What a nanobody needs to hold a RelE/ParE-family toxin

The target is a type II toxin-antitoxin system toxin of the RelE/ParE family, from a Planctomycetia bacterium; the sequence may be one domain of the full protein. In these systems, a toxin that can slow its own cell's growth is kept in check by a partner antitoxin. The binder is a nanobody, a single antibody domain that reaches its target through three loops, CDR1 to CDR3. Both proteins are numbered sequentially along the chains shown.

Target sequence: MFEYEWLEPILDKLTRIYVSLDVPSRDRMAGAVEGFNARLASEPLDVGESRVGGYRVAFVSVLMITFHVNLTTRRVRVTDVIRFGR

Starting nanobody: QVQLVESGGGLVQTGGSLRLSCAASGRTSSIGAMGWFRQAPGKEREFVSSIRWSTGSTFYANSVKGRFTISRDNAKNTVYLQMNSLKAEDTAVYYCAAGRPNAVFPLEERNYRYWGQGTQVTVSS

The labels here come from interface scores on predicted structures, so structures and outcomes alike are computed, not measured.

The site on the toxin is mostly helical. One stretch offers E8, L11, D12, L14, T15, R16, Y18 and V19; another offers M29, A30, V33, E34 and N37. The strand residues E5 and W6 lie at the edge. The surface therefore mixes a greasy patch (L14, Y18, M29, A30, V33) with acids (E8, D12, E34) and a basic residue, R16.

In the modelled starting complex, CDR2 covers the polar side. Binder R52 forms a salt bridge with D12, S54 and T55 hydrogen-bond to E8 and D12, S57 also bonds to D12, and F59 lies against D12, T15 and R16. CDR3 covers the greasy side. F105 sits among L14, Y18, M29, A30 and V33, with V104, P106 and L107 beside it. E108 hydrogen-bonds to Y18 but lies near the like-charged E34, which R110 pairs with.

Each candidate below applies its edits to the running best, which at first is the starting design.

The first candidate changes three CDR3 neighbors: F105H, P106R and L107S. Binding to the target after these edits is tentatively predicted to be greatly reduced, and the running best stays. F105 had filled the greasy patch, P106 had touched T15, and L107 had covered T15, Y18 and V19. The model offers no reliable placement for the replacements. A likely reason is that all three are more polar than this patch favors, though the edits cannot be separated.

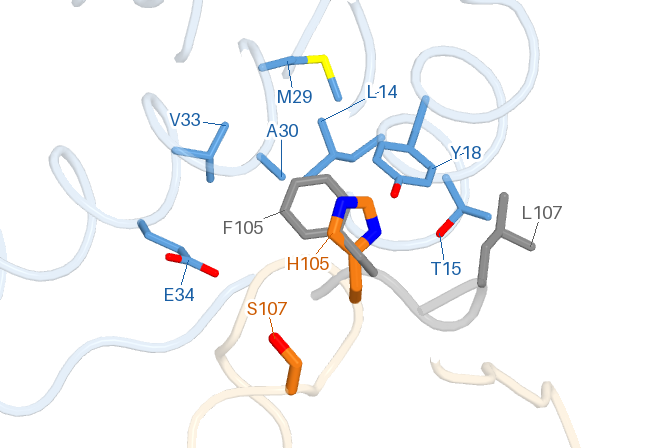
F105H and L107S in close-up, with target residues L14, T15, Y18, M29, A30, V33 and E34; the old side chains are gray, the new ones orange and the target's residues blue. Here and below, any dashes link polar atoms that lie close in one sampled model; the description keeps to bonds found in a majority of the models.

Next come R52L in CDR2 and N102M in CDR3. The binder with this pair is predicted to underperform the running best, which is kept. R52 had paired with D12, bonded to T15 and rested on L11, while N102 made only slight contact with E8 and L11. The new pose is not trustworthy, but leucine has no charge to offer D12, which may account for some of the loss.

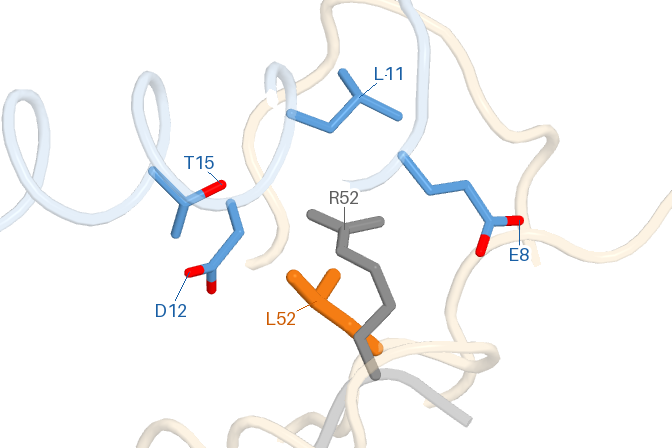
R52L in close-up, with target residues E8, L11, D12 and T15.

The next candidate combines F59D in CDR2 with N102Q and A103M in CDR3. Its interface score is likely far better than that of the running best, so all three edits are carried forward. F59's contacts with D12, T15 and R16 give way to a salt bridge between D59 and R16. Q102 now lies against E5 and W6, bonding to W6's backbone and to E8, while M103 only grazes L11, as A103 did. R52's bond to T15 and S57's bond to D12 disappear. The opposite charges at D59 and R16 plausibly help, but the gain belongs to the trio.

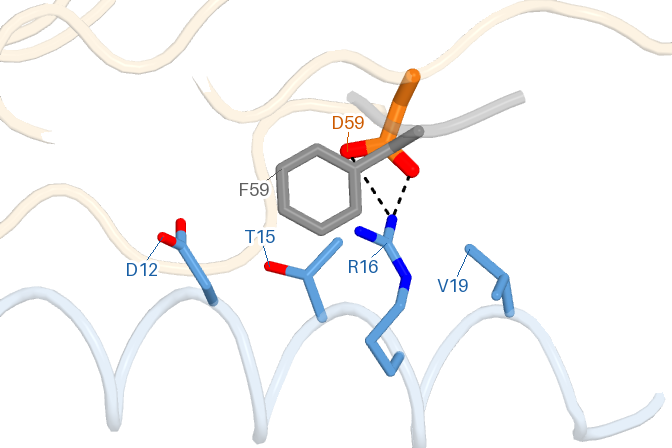
F59D in close-up, with target residues D12, T15, R16 and V19.

Two more CDR3 edits follow: P101R and V104L. Binding to the target with both in place is tentatively predicted to improve, and they join the running best. P101 had no steady contact, and R101 gains only a light touch on E8. V104 had rested on L14; L104 rests on V33 instead. Q102 gives up its bond to E8 but keeps W6. Leucine's larger greasy side chain may suit this spot, though P101R came with it.

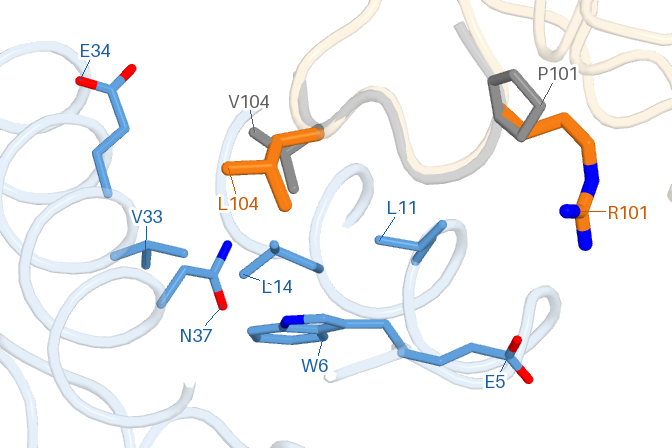
V104L and P101R in close-up, with target residues E5, W6, L11, L14, V33, E34 and N37.

The next candidate brings R52H and S54Y in CDR2 and L104D in CDR3. It is predicted to fall far short of the running best, which remains in place. Before the edits, R52 paired with D12, S54 bonded to E8 and L104 covered V33. None of the new side chains can be placed with confidence. An acid at 104 would put charge where the target is greasy, a plausible cost, but the other two edits may share the blame.

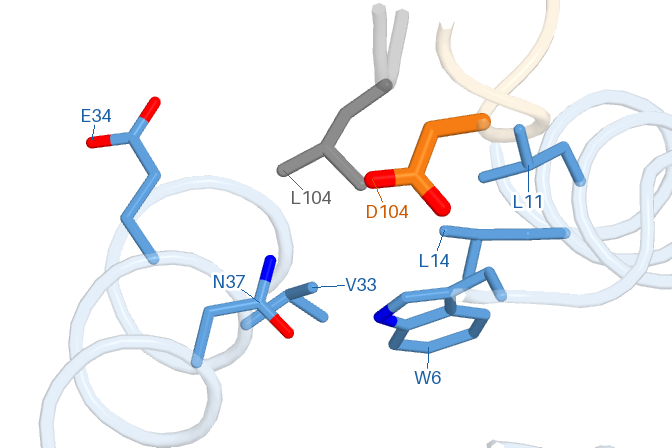
L104D laid onto the earlier design's pose, with target residues W6, L11, L14, V33, E34 and N37.

Now D59F in CDR2 meets L107G and E108L in CDR3. The interface score is likely far worse than that of the running best, so none of the three is kept. F59 recovers the contacts with D12, T15 and R16 seen at the start, but the salt bridge to R16 is gone. G107 has no steady contact where L107 had covered Y18 and V19, and L108 only brushes Y18 and A30. New hydrogen bonds from R52, S57 and Q102 do not rescue the prediction. Glycine's missing side chain probably leaves a gap, though the trio is not separated.

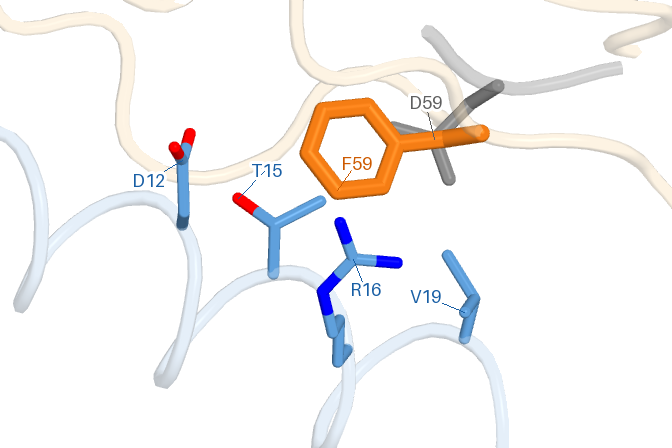
D59F in close-up, with target residues D12, T15, R16 and V19.

The next set is R52Q and T55S in CDR2 with Q102L in CDR3. After these edits, binding to the target is tentatively expected to drop sharply, and the running best stands. The originals had bonded to D12 through both R52 and T55, and to W6's backbone through Q102. No dependable pose replaces them. Glutamine lacks arginine's charge and leucine cannot hydrogen-bond through its side chain, so lost polar contacts are a fair guess.

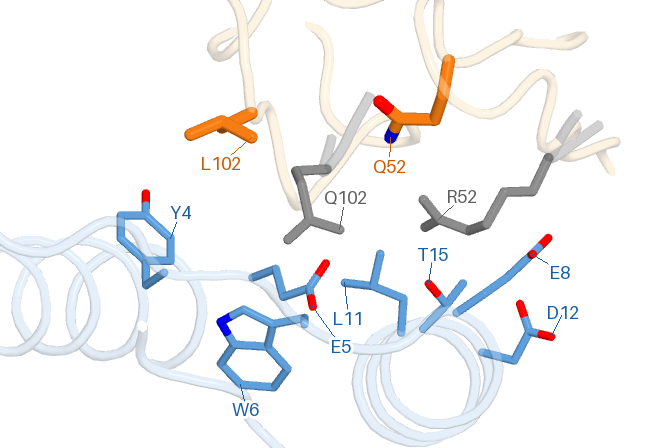
Q102L and R52Q in close-up, with target residues Y4, E5, W6, E8, L11, D12 and T15.

Another candidate carries R52G in CDR2 plus F105Y and L107F in CDR3. The binder with this trio is predicted to trail the running best by a wide margin, and is set aside. R52's salt bridge has no counterpart in glycine. F105 and L107 had covered the greasy patch and its Y18 and V19 side, but the model cannot settle where Y105 and F107 go. Losing the charge at 52 is the simplest suspect; the effects of the two aromatic swaps stay unresolved.

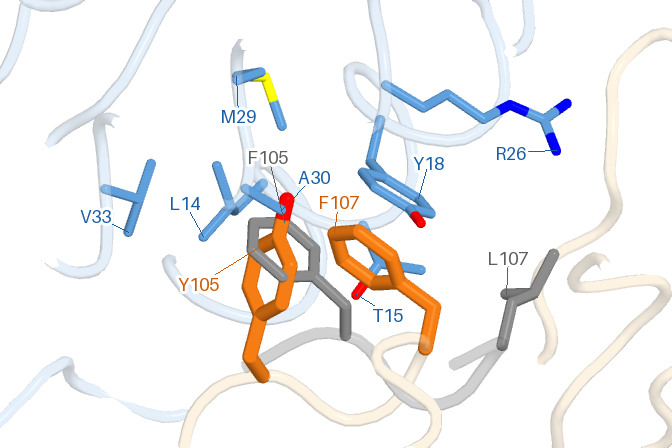
F105Y and L107F in close-up, with target residues L14, T15, Y18, R26, M29, A30 and V33.

Next are R52L and D59W in CDR2 with P106Y in CDR3. Their interface score is likely much worse than that of the running best, which is unchanged. Here the pose is readable. L52 rests on D12 without pairing with it, W59 covers T15, R16 and V19 but gives up the salt bridge, and Y106 adds L11 to P106's contact with T15. T55 loses its packing on E8 and D12. More surface contact apparently does not make up for two lost charge pairs.

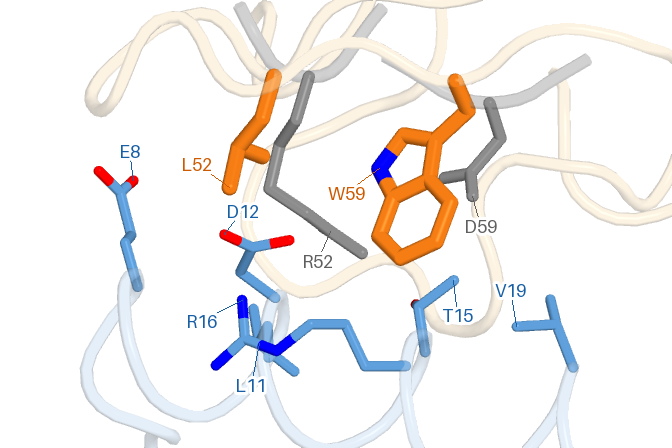
D59W and R52L in close-up, with target residues E8, L11, D12, T15, R16 and V19.

Three CDR3 positions then turn aromatic: Q102Y, L104Y and L107F. Binding with these edits is tentatively predicted to be far weaker, and the running best holds. Q102 had bonded to W6's backbone, L104 had covered V33, and L107 had lain on Y18 and V19. The new arrangement is not modelled reliably. Three bulkier side chains may simply be too much for a closely packed loop.

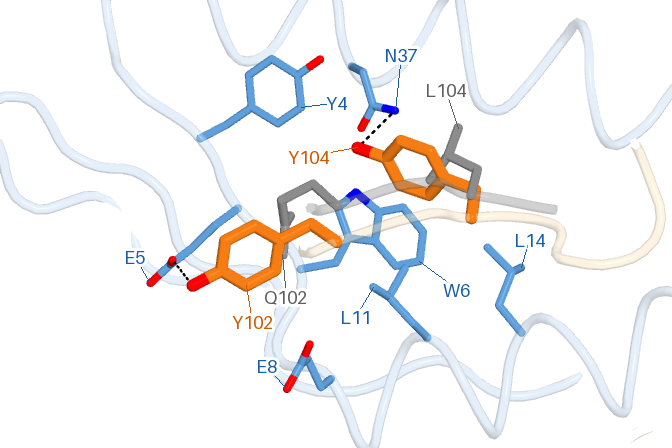
L104Y and Q102Y in close-up, with target residues Y4, E5, W6, E8, L11, L14 and N37.

The next candidate pairs T58I in CDR2 with E108L in CDR3. It is predicted to match the running best, so neither edit is adopted. I58 grazes R16 just as T58 did. L108 still lies on Y18, losing E108's hydrogen bond there but also its like charge near D27 and E34. That loss and that relief may roughly cancel.

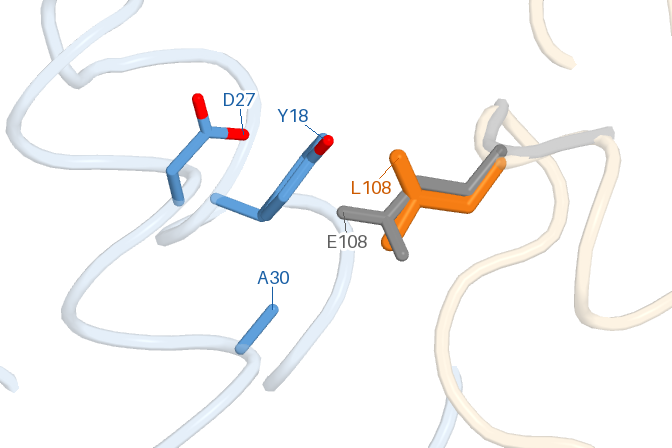
E108L in close-up, with target residues Y18, D27 and A30.

S57Q in CDR2 now joins E108Y and R110Y in CDR3. The interface score is likely far worse than that of the running best, and all three edits are dropped. Q57 still lies against D12, and Y108 covers Y18 and A30 while bonding to D27. At 110, a salt bridge with E34 becomes a hydrogen bond. Losing that positive charge beside an acid is a plausible cause, but not an isolated one.

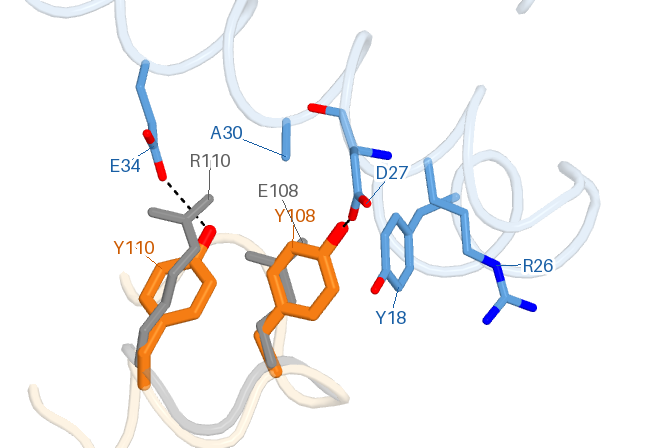
E108Y and R110Y in close-up, with target residues Y18, R26, D27, A30 and E34.

Two CDR3 edits come next: P106V and N111R. Binding to the target is tentatively predicted to be unchanged, and the running best stays as it is. V106 only skims T15, where P106 had rested on it. R111 gains a salt bridge with E34, and Q102 regains its bond to E8, but L107 lets go of Y18. The gains and losses may offset each other.

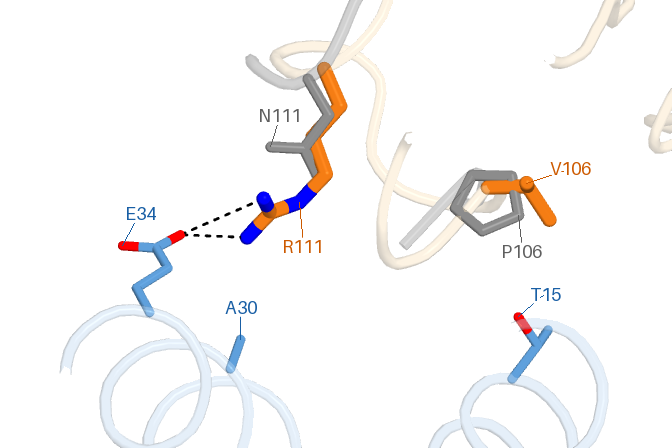
N111R and P106V in close-up, with target residues T15, A30 and E34.

The next trio, all in CDR3, is E108L, N111E and R113D. The binder carrying it is predicted to outbind the running best, and the three edits are carried forward. L108 rests on Y18 without E108's hydrogen bond. E111 puts a like charge near E34, and position 113 has no steady contact before or after. L104, though unedited, now also reaches W6 and L14, while S57 loses its packing on D12. The broader greasy contact at L104 may help, but these contacts do not show which edit matters.

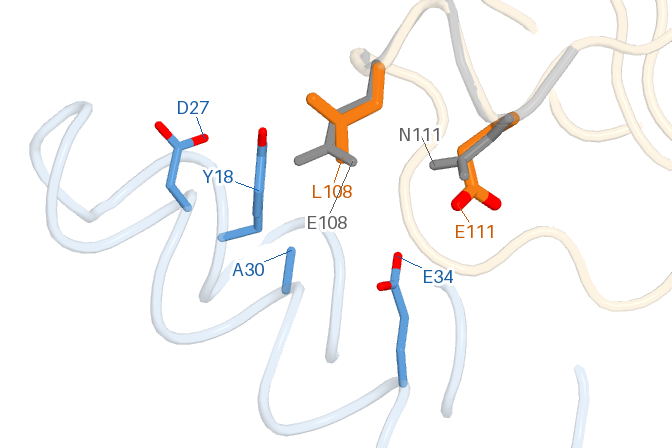
E108L and N111E in close-up, with target residues Y18, D27, A30 and E34.

M103F, L107T and L108V follow in the same loop. Their interface score is likely far below that of the running best, so they are not kept. F103 merely grazes L11, as M103 did. T107 swaps L107's cover of Y18 and V19 for a hydrogen bond to Y18, and V108 barely reaches Y18. L104 also shifts, losing W6 and V33. Smaller side chains at 107 and 108 probably cover less of the greasy surface.

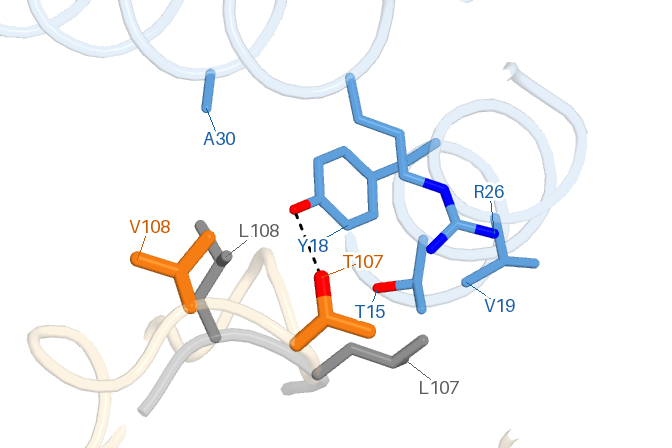
L107T and L108V in close-up, with target residues T15, Y18, V19, R26 and A30.

The next candidate makes two greasy-for-greasy edits in CDR3: L104V and F105M. Binding is tentatively expected to be much reduced, and the running best remains. V104 touches several residues only lightly, where L104 had rested firmly on W6, L14 and V33. M105 keeps every packing partner F105 had. The smaller valine may fill the space less well, while any cost of losing the aromatic ring does not show in the contacts.

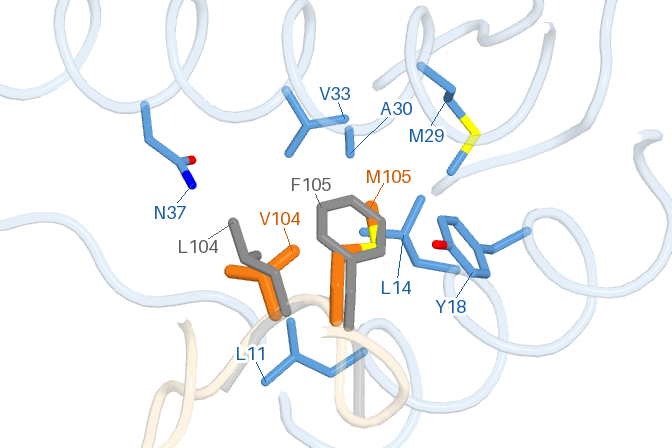
F105M and L104V in close-up, with target residues L11, L14, Y18, M29, A30, V33 and N37.

Three CDR2 edits come together next: R52L, T58I and D59E. The binder with them is predicted to underperform the running best, which is retained. E59 keeps the salt bridge with R16 and adds contact with T15. L52, however, only grazes L11, and the bonds from S54 to E8 and from T55 to D12 vanish. Losing arginine's charge opposite D12 is a reasonable explanation, though D59E may contribute.

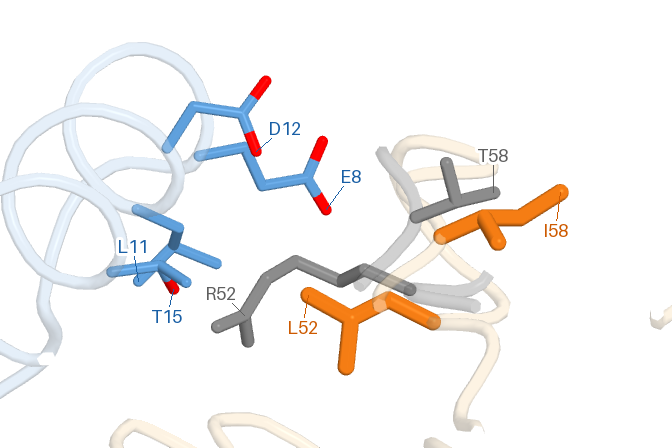
R52L and T58I in close-up, with target residues E8, L11, D12 and T15.

Another candidate combines S57A in CDR2 with R100G and E111L in CDR3. Its interface score is likely equal to that of the running best, so nothing is carried forward. A57 touches D12 as lightly as S57 did, and position 100 has no steady contact either way. L111 removes a like charge near E34 but barely meets it. R52 loses its bond to T15, and S54 its packing on E8. All three positions seem to sit at the margins of the interface.

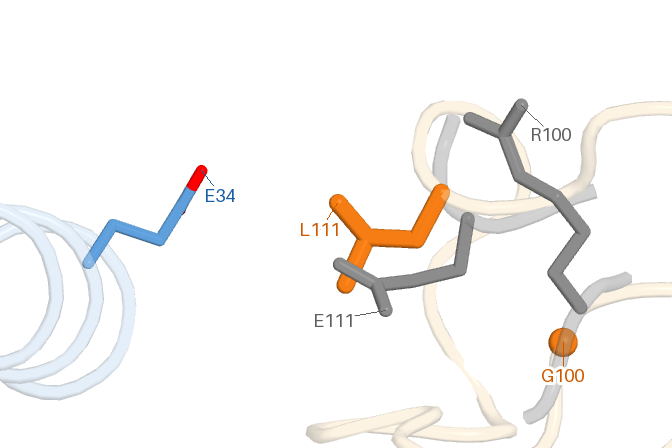
E111L and R100G in close-up, with target residue E34.

The best design overall is therefore the one that took on E108L, N111E and R113D, on top of F59D, N102Q, A103M, P101R and V104L. It is predicted to bind far better than the starting nanobody, and its modelled interface is a confident one.

Final design: QVQLVESGGGLVQTGGSLRLSCAASGRTSSIGAMGWFRQAPGKEREFVSSIRWSTGSTDYANSVKGRFTISRDNAKNTVYLQMNSLKAEDTAVYYCAAGRRQMLFPLLEREYDYWGQGTQVTVSS

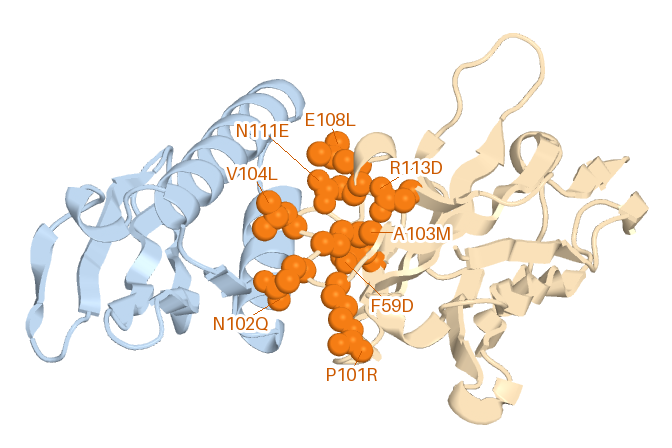
The whole final complex, with the target in pale blue, the binder in pale orange, and the side chains that differ from the start shown as orange spheres.

What does this target want from a binder? On the polar side, the predictions favor charges that answer the toxin's own. Arginine at 52 faces D12, and every set that replaced it, with leucine, histidine, glutamine or glycine, fell behind. Aspartate at 59 faces R16; phenylalanine, tryptophan and even glutamate appeared there only in losing sets. Arginine at 110 pairs with E34, and its one replacement, tyrosine, also came in a losing set. Small polar residues at 54 and 55 serve E8 and D12, though their edits were never tested alone.

On the greasy side, the predictions favor phenylalanine at 105 and leucine at 104 and 107. Histidine, tyrosine and methionine at 105 all came in losing sets, as did aspartate, tyrosine and a return to valine at 104, and serine, glycine, phenylalanine and threonine at 107. Glutamine at 102 bridges the two sides by bonding to W6's backbone; leucine and tyrosine there fared poorly in company.

Other positions look more forgiving. Leucine is at least tolerated at 108, valine at 106 and alanine at 57, each in a set that held level, and 111 accepted arginine, glutamate or leucine without a predicted loss. Most edits traveled in groups, so these remain leanings, not proofs. What the predictions advise against is trading a charge pair for mere bulk, or putting polar or ill-fitting side chains into the greasy patch.